Client: A phenylalanine sits on a helix amid the mostly polar residues of my site, on the NET domain of Arabidopsis thaliana transcription factor GTE9. How does my antibody Fv meet it?

The target is: ENVVDPAKRVMTDEDRLKLGKDLESLTEFPAQLINFLRDHNSNEGGIGDDEIEIDINDLSDHALFQLRDLLDEHLREIQNKK

The starting design is: VH: QVQLQESGPGLVKPSETLSLTCTVSGFDVSLVNWHWVRQAPGKGLEWLGVITEKGKTSYNTPFTSRLTISVDTSKNQFSLKLSSVTAADTAVYYCARDDALVLDHWGQGTLVTVSS VL: EIVLTQSPDFQSVTPKEKVTITCRASQSVSNSLHWYQQKPDQSPKLLIKHASTLESGIPSRFSGSGSGTDFTLTINSLEAEDAATYYCQQSNNRPYTFGQGTKLEIK

Consultant: All structures and binding effects here are computed, and only experiments could confirm them. H: and L: mark the heavy and light chains, target residues have no prefix, and numbering is sequential along each chain.

Your phenylalanine is Phe36. H:Leu101 in CDR-H3 rests against it, Gln32 and Leu70, while H:Ala100 meets Gln66 and Leu70. CDR-H1 covers His62, and CDR-H2 follows Arg38 through Asn41. The light chain reaches Gln32, Asn35, Asp39, Glu73, Arg76 and Glu77.

Client: What happens with L:serine 30 to aspartate, L:asparagine 31 to glutamine and L:arginine 94 to asparagine?

Consultant: Predicted affinity falls sharply, and no reliable binding mode emerges. In the parent, L:Asn31 hydrogen-bonds to Gln32 and L:Arg94 forms a salt bridge with Asp39. Removing that positive charge while adding an acid near Glu77 plausibly hurts, though the effects cannot be separated.

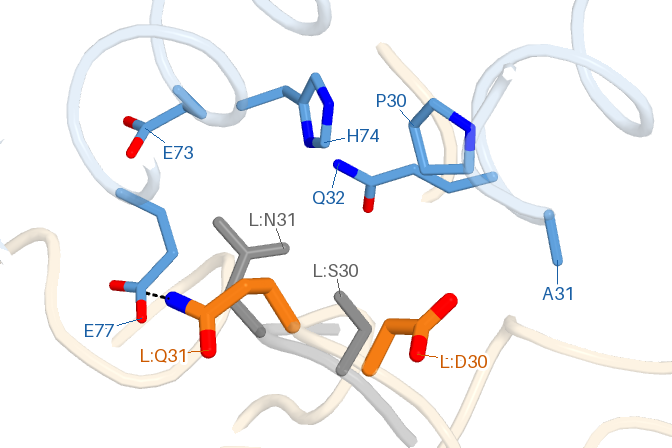
L:Asparagine 31 to glutamine and L:serine 30 to aspartate near Gln32 and Glu77, with old side chains gray, new ones orange and target residues blue. The close-ups each come from a single predicted structure, whose polar contacts are dashed; some don't hold up in repeat predictions, and the text doesn't count them.

Client: How about H:glutamate 53 to aspartate with H:aspartate 99 to serine?

Consultant: Predicted affinity holds level, so the parent stays. The shorter acid keeps the hydrogen bond to His40, and H:Ser99 only grazes Gln66, as the aspartate does.

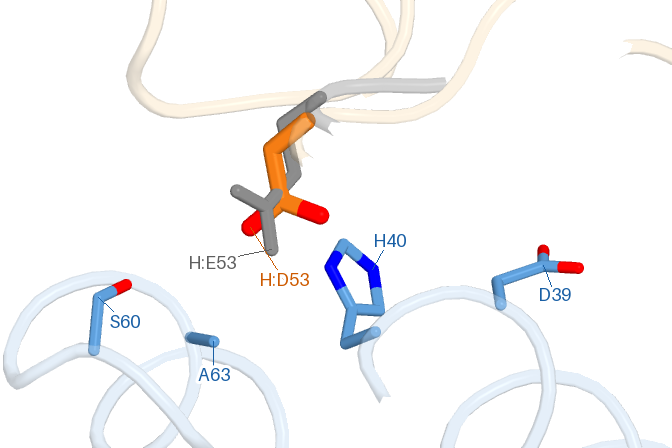
H:Glutamate 53 to aspartate beside Asp39 and His40.

Client: And H:lysine 56 to arginine with L:asparagine 31 to arginine?

Consultant: This candidate is computed to be neutral and is not kept. H:Arg56 extends its backbone bonding to Asp39 and Ser42, and L:Arg31 pairs with Glu73 and Glu77. Repulsion from nearby Arg76 and lost CDR-H3 contacts may cancel those gains.

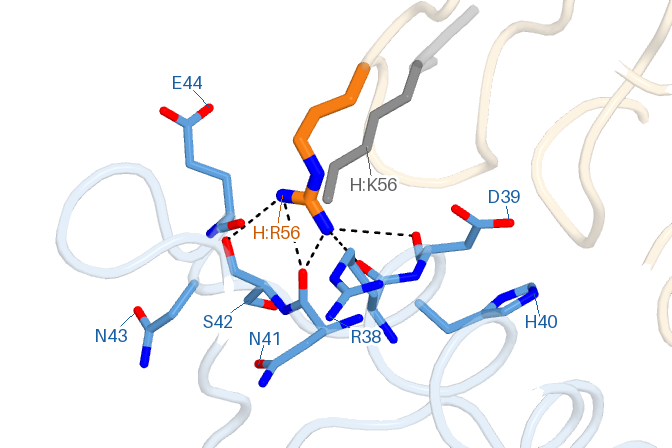
H:Lysine 56 to arginine along Arg38 through Glu44.

Client: Suppose H:lysine 56 to arginine comes with H:valine 32 to serine and L:asparagine 31 to serine?

Consultant: Predicted affinity falls. The arginine again bonds widely to the target backbone, but H:Ser32 gives up valine's packing against His62, and hydrogen bonds to His40 and Arg76 disappear elsewhere. The serines seem the likelier cause.

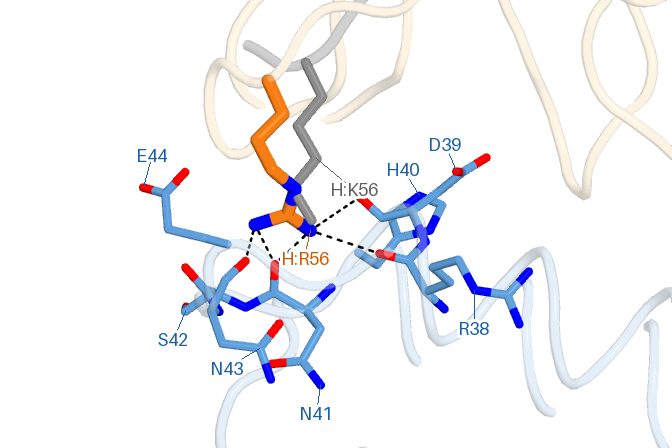
H:Lysine 56 to arginine near Arg38, Asn41 and Asn43.

Client: What about H:leucine 101 to phenylalanine and L:serine 32 to alanine?

Consultant: Predicted affinity rises slightly, and this becomes the parent. The ring keeps leucine's contacts with Gln32, Phe36 and Leu70 and adds Asn35, perhaps filling this partly hydrophobic patch better. L:Ala32 trades a hydrogen bond for packing against Gln32, which now bonds to L:Ser91. Either substitution could be responsible.

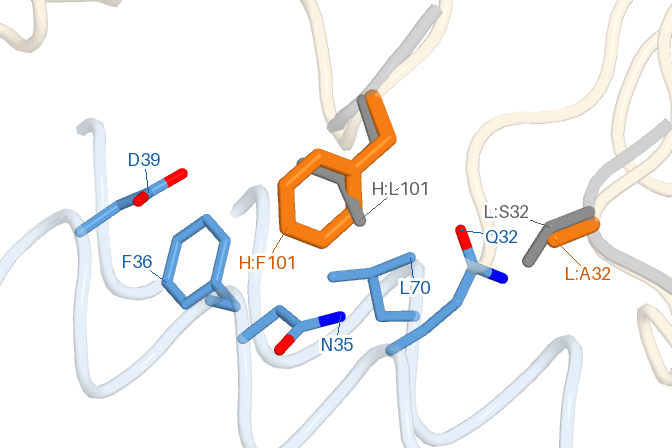
H:Leucine 101 to phenylalanine and L:serine 32 to alanine with Gln32, Phe36 and Leu70.

Client: What do H:lysine 54 to glutamate and H:lysine 56 to asparagine do?

Consultant: They are computed to be unfavorable. H:Glu54 still lies against His40, but H:Asn56 loses lysine's bonds to the Arg38 and Asn41 backbone, probably for lack of reach. Making the loop more negative may also suit this acidic surface poorly.

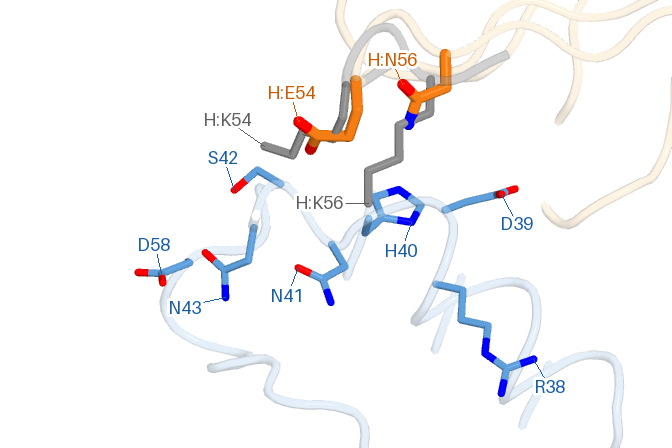
H:Lysine 54 to glutamate and H:lysine 56 to asparagine near Arg38, His40 and Asn41.

Client: And H:glutamate 53 to tyrosine with L:asparagine 92 to histidine?

Consultant: Predicted affinity falls steeply, with no dependable placement of the antibody. The parent's H:Glu53 bonds to His40, and the L:Asn92 backbone to Asn35. Rings may crowd either spot, but that is conjecture.

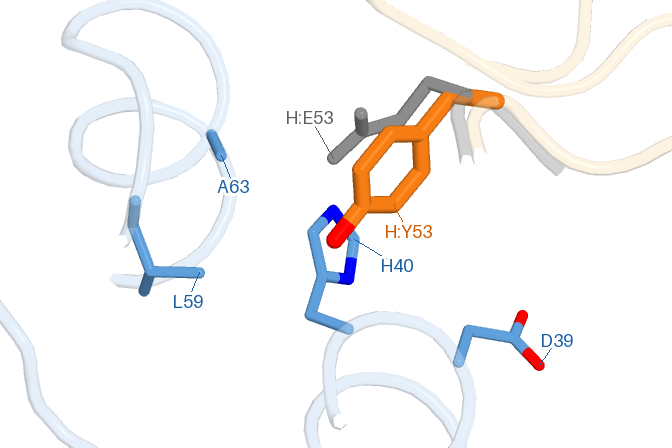
H:Glutamate 53 to tyrosine near His40 and Leu59.

Client: Consider H:lysine 54 to glycine, L:serine 30 to aspartate and L:asparagine 92 to leucine.

Consultant: Computed affinity barely moves, and the parent stands. Glycine exchanges His40 packing for a backbone bond to Asp39, and leucine adds packing against Gln32. On the other side, L:Asp30 loses serine's bond to Glu77, and CDR-H2 loses bonds to His40 and Arg38.

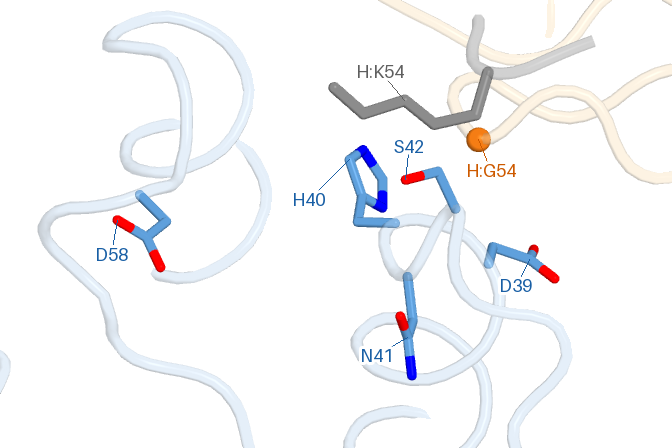
H:Lysine 54 to glycine beside Asp39 and His40.

Client: What follows from H:leucine 31 to aspartate and H:alanine 100 to glutamate?

Consultant: The pair is computed to be strongly unfavorable, leaving the pose uncertain. The parent's nonpolar side chains here touch His62, Gln66 and Leu70. Burying a carboxylate is costly, and one near Leu70 and the acidic Asp69 may be especially so.

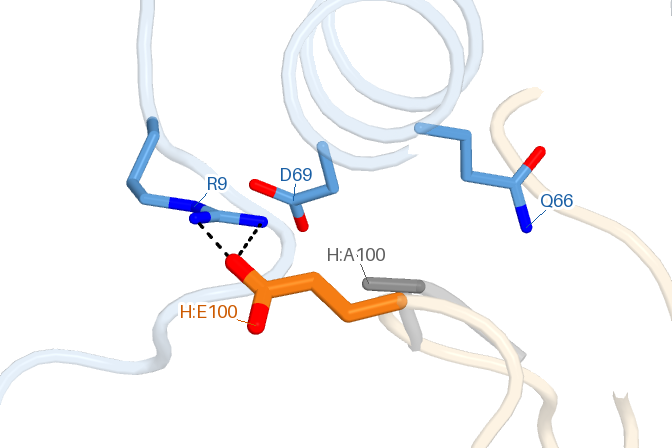
H:Alanine 100 to glutamate near Arg9, Gln66 and Asp69, with the old binder laid onto the new pose.

Client: How about L:threonine 53 to glutamate with L:serine 91 to asparagine?

Consultant: Predicted affinity falls a long way, and the new contacts cannot be trusted. L:Thr53 bonds to both Glu73 and Arg76, as a hydroxyl can, whereas glutamate might repel Glu73. Replacing L:Ser91 could also disturb its bond to Gln32.

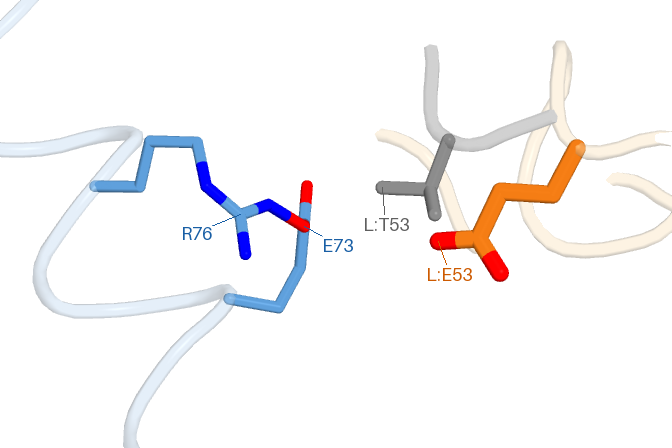
L:Threonine 53 to glutamate with Glu73 and Arg76.

Client: And H:lysine 56 to arginine with H:aspartate 99 to tyrosine?

Consultant: Predicted affinity rises, and both substitutions enter the parent. Arginine keeps the bonds to the Arg38 and Asn41 backbone and adds a salt bridge with Glu44. Tyrosine removes a negative charge near Asp69 and leans on Gln66. Earlier candidates with this arginine show no gain, which points toward the tyrosine or the combination, without proving it.

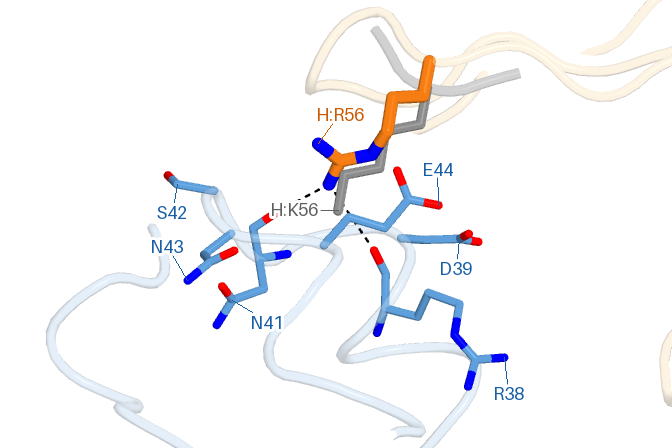
H:Lysine 56 to arginine with Arg38, Asn41 and Glu44.

Client: What of H:phenylalanine 27 to lysine and H:arginine 97 to asparagine?

Consultant: Predicted affinity is essentially unchanged, so neither is kept. Lysine largely lets go of His62, while H:Tyr99 picks up His62 and Asp69, possibly compensating. Neither H:Arg97 nor its replacement has a lasting target contact.

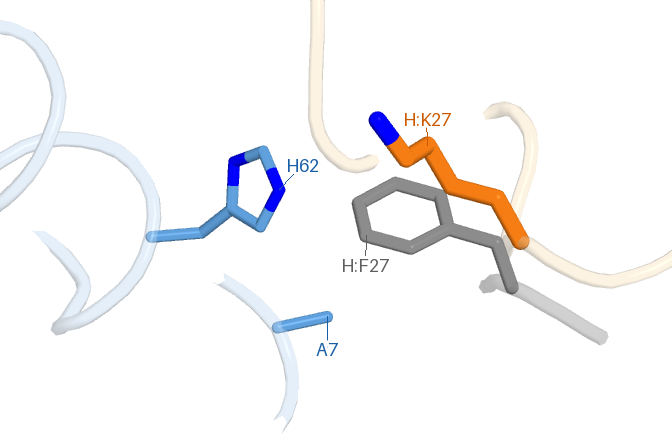
H:Phenylalanine 27 to lysine near Ala7 and His62.

Client: And H:leucine 31 to glycine with L:asparagine 92 to leucine?

Consultant: The computed effect is neutral, and the parent remains. Glycine swaps His62 packing for a backbone bond to Gln66, and the L:Leu92 backbone bonds to Asn35. Contacts with Asp39, Asn41 and Glu77 slip elsewhere.

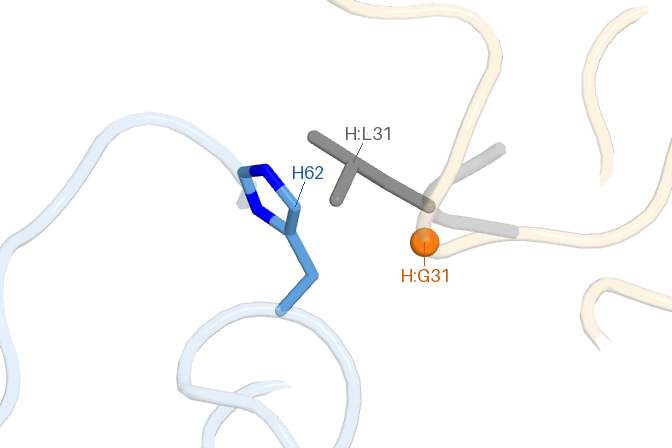
H:Leucine 31 to glycine beside His62.

Client: What happens with H:alanine 100 to leucine and H:phenylalanine 101 to glutamine?

Consultant: Predicted affinity falls heavily. Leucine retains alanine's contacts and adds Asp69, but glutamine loses Asn35 and Leu70, and CDR-L2 loses contacts with Glu73 and Arg76. A polar amide probably covers the Phe36 patch poorly, although leucine's bulk may contribute.

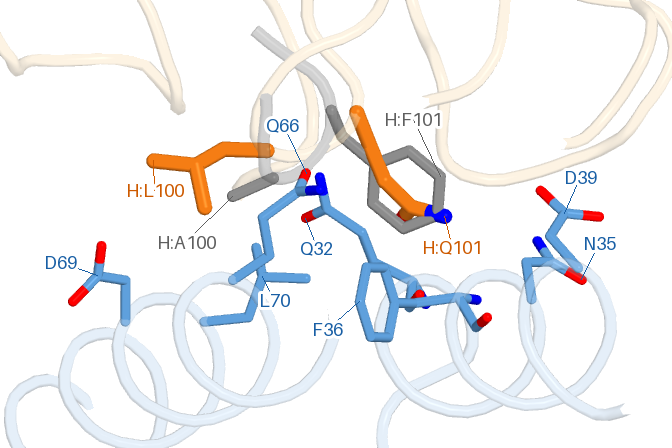
H:Phenylalanine 101 to glutamine and H:alanine 100 to leucine with Phe36, Gln66 and Leu70.

Client: Take H:glutamate 53 to aspartate, L:asparagine 92 to leucine and L:asparagine 93 to glutamate.

Consultant: Predicted affinity stays about level, and nothing carries forward. H:Asp53 preserves the His40 bond, L:Leu92 engages Gln32 and Asn35, and L:Glu93, like the asparagine, finds no stable partner. The contacts do not explain the lack of gain.

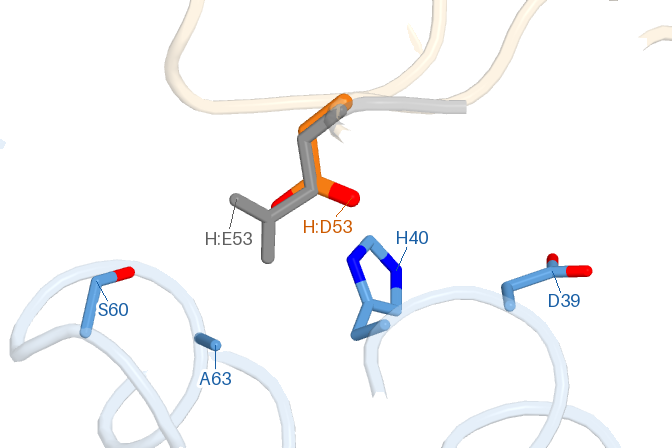
H:Glutamate 53 to aspartate near His40 and Ser60.

Client: What about H:leucine 31 to glycine, H:phenylalanine 101 to leucine and L:serine 30 to glycine?

Consultant: This candidate is computed to be comparable to the parent, which stays. The glycines loosen contacts with His62 and Glu77, while H:Tyr99 and L:Asn31 gain hydrogen bonds. Leucine loses Asn35 but still covers Phe36 and Leu70, suggesting that hydrophobicity matters more there than aromaticity.

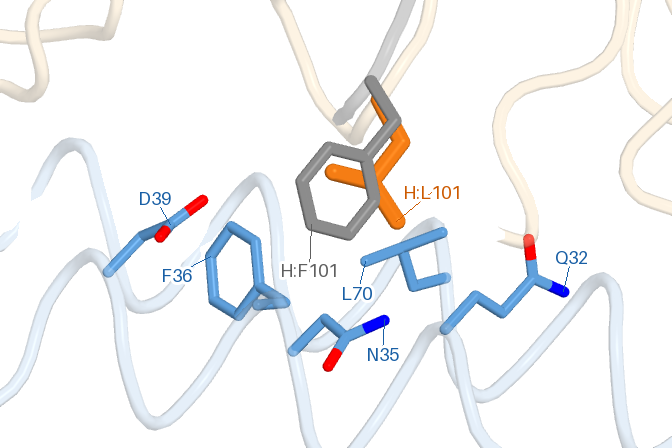
H:Phenylalanine 101 to leucine with Asn35, Phe36 and Leu70.

Client: And H:asparagine 33 to glutamine with L:arginine 94 to tyrosine?

Consultant: That is computed to be highly unfavorable. Both parent residues hold Asp39. The longer glutamine turns to His40 and Gln66, and tyrosine replaces the salt bridge with a hydrogen bond. I infer that Asp39 prefers a positive partner, since both candidates lacking L:Arg94 fare badly, though neither isolates it.

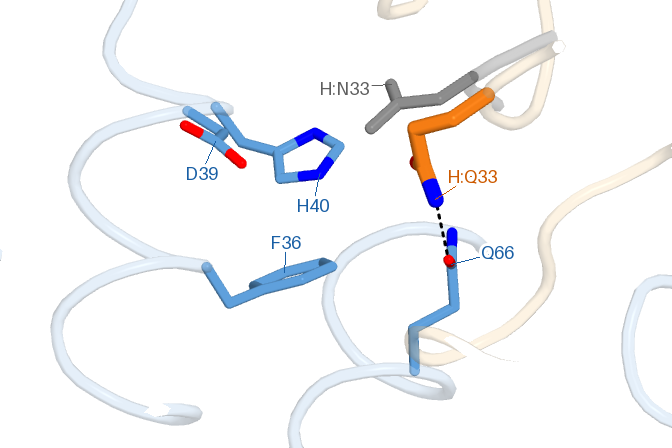
H:Asparagine 33 to glutamine among Asp39, His40 and Gln66.

Client: How do L:serine 30 to glycine, L:asparagine 31 to arginine and L:asparagine 92 to leucine fare?

Consultant: They leave predicted affinity much the same and are not adopted. Arginine gains a salt bridge with Glu77 and leucine meets Gln32. However, Glu77 loses its bonds from L:Ser30 and L:Ser67, and Arg76 its bond to L:Thr53, apparently an even trade.

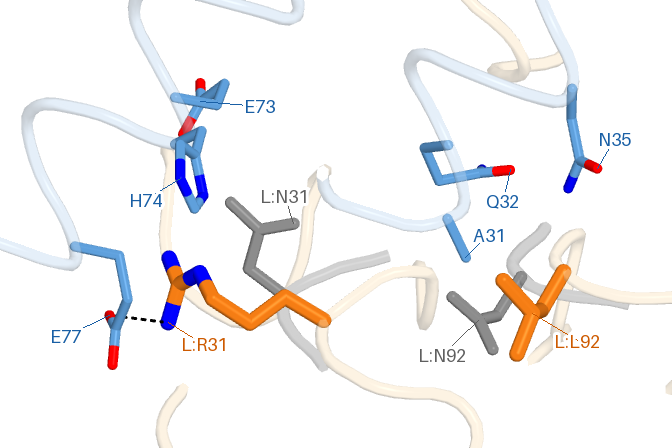
L:Asparagine 31 to arginine and L:asparagine 92 to leucine near Gln32, Asn35 and Glu77.

Client: And H:valine 32 to alanine, H:glutamate 53 to aspartate and L:asparagine 92 to leucine?

Consultant: Predicted affinity rises, making this the parent. H:Asp53 keeps His40, and L:Leu92 adds Gln32 packing and a backbone bond to Asn35. H:Ala32 merely brushes His62, as valine does Gln66, but H:Tyr99 now settles against His62 and bonds to Asp69, while H:Leu31 leaves His62. Because the other two substitutions appear in neutral candidates, alanine may help by making room for the tyrosine, but it is never tested alone.

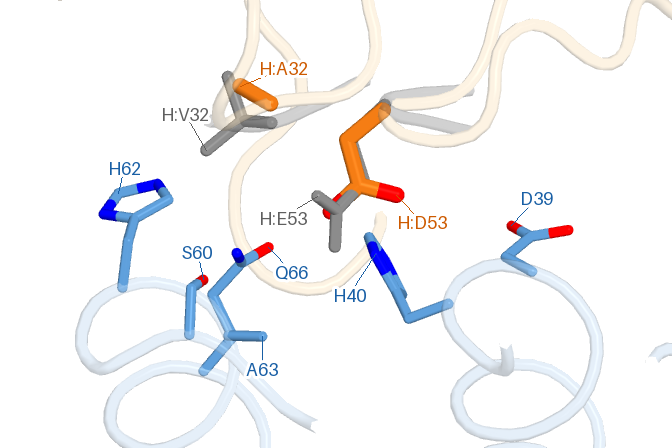
H:Glutamate 53 to aspartate and H:valine 32 to alanine near His40, His62 and Gln66.

Client: Which design is best overall?

Consultant: That last candidate, with predicted affinity far above the start and a confidently modelled interface. It carries H:Ala32, H:Asp53, H:Arg56, H:Tyr99, H:Phe101, L:Ala32 and L:Leu92.

Its sequence is: VH: QVQLQESGPGLVKPSETLSLTCTVSGFDVSLANWHWVRQAPGKGLEWLGVITDKGRTSYNTPFTSRLTISVDTSKNQFSLKLSSVTAADTAVYYCARDYAFVLDHWGQGTLVTVSS VL: EIVLTQSPDFQSVTPKEKVTITCRASQSVSNALHWYQQKPDQSPKLLIKHASTLESGIPSRFSGSGSGTDFTLTINSLEAEDAATYYCQQSLNRPYTFGQGTKLEIK

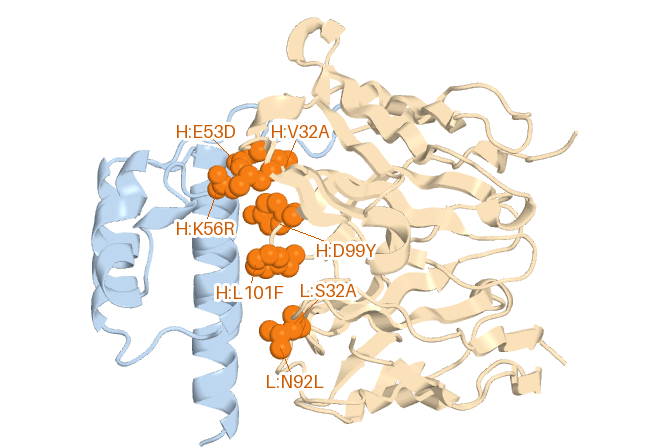
The final complex, with the target pale blue, the binder pale orange and side chains that differ from the start as orange spheres.

Client: So what does this target want from a binder?

Consultant: The predictions favor a hydrophobic center in CDR-H3: phenylalanine or leucine at H:101 over Phe36 and Leu70, alanine at H:100 with its backbone bonded to Gln66, and tyrosine at H:99 spanning His62, Gln66 and Asp69.

Around it, they favor matched polar partners. L:Arg94 and H:Asn33 hold Asp39, either acid at H:53 meets His40, and a long positive side chain at H:56 reaches the backbone around Arg38 and Asn41, with arginine also pairing with Glu44. The L:Thr53 hydroxyl links Glu73 and Arg76, while nonpolar L:Ala32 and L:Leu92 flank Gln32.

They disfavor candidates that put acids at H:100 or L:53, a polar residue at H:101 or a ring at H:53, or that remove the positive charge at H:56 or L:94. Those substitutions all come with others, so each warning is an inference. Extra contacts at the rim, such as salt bridges from L:31, tend to coincide with losses elsewhere and leave predicted affinity unchanged.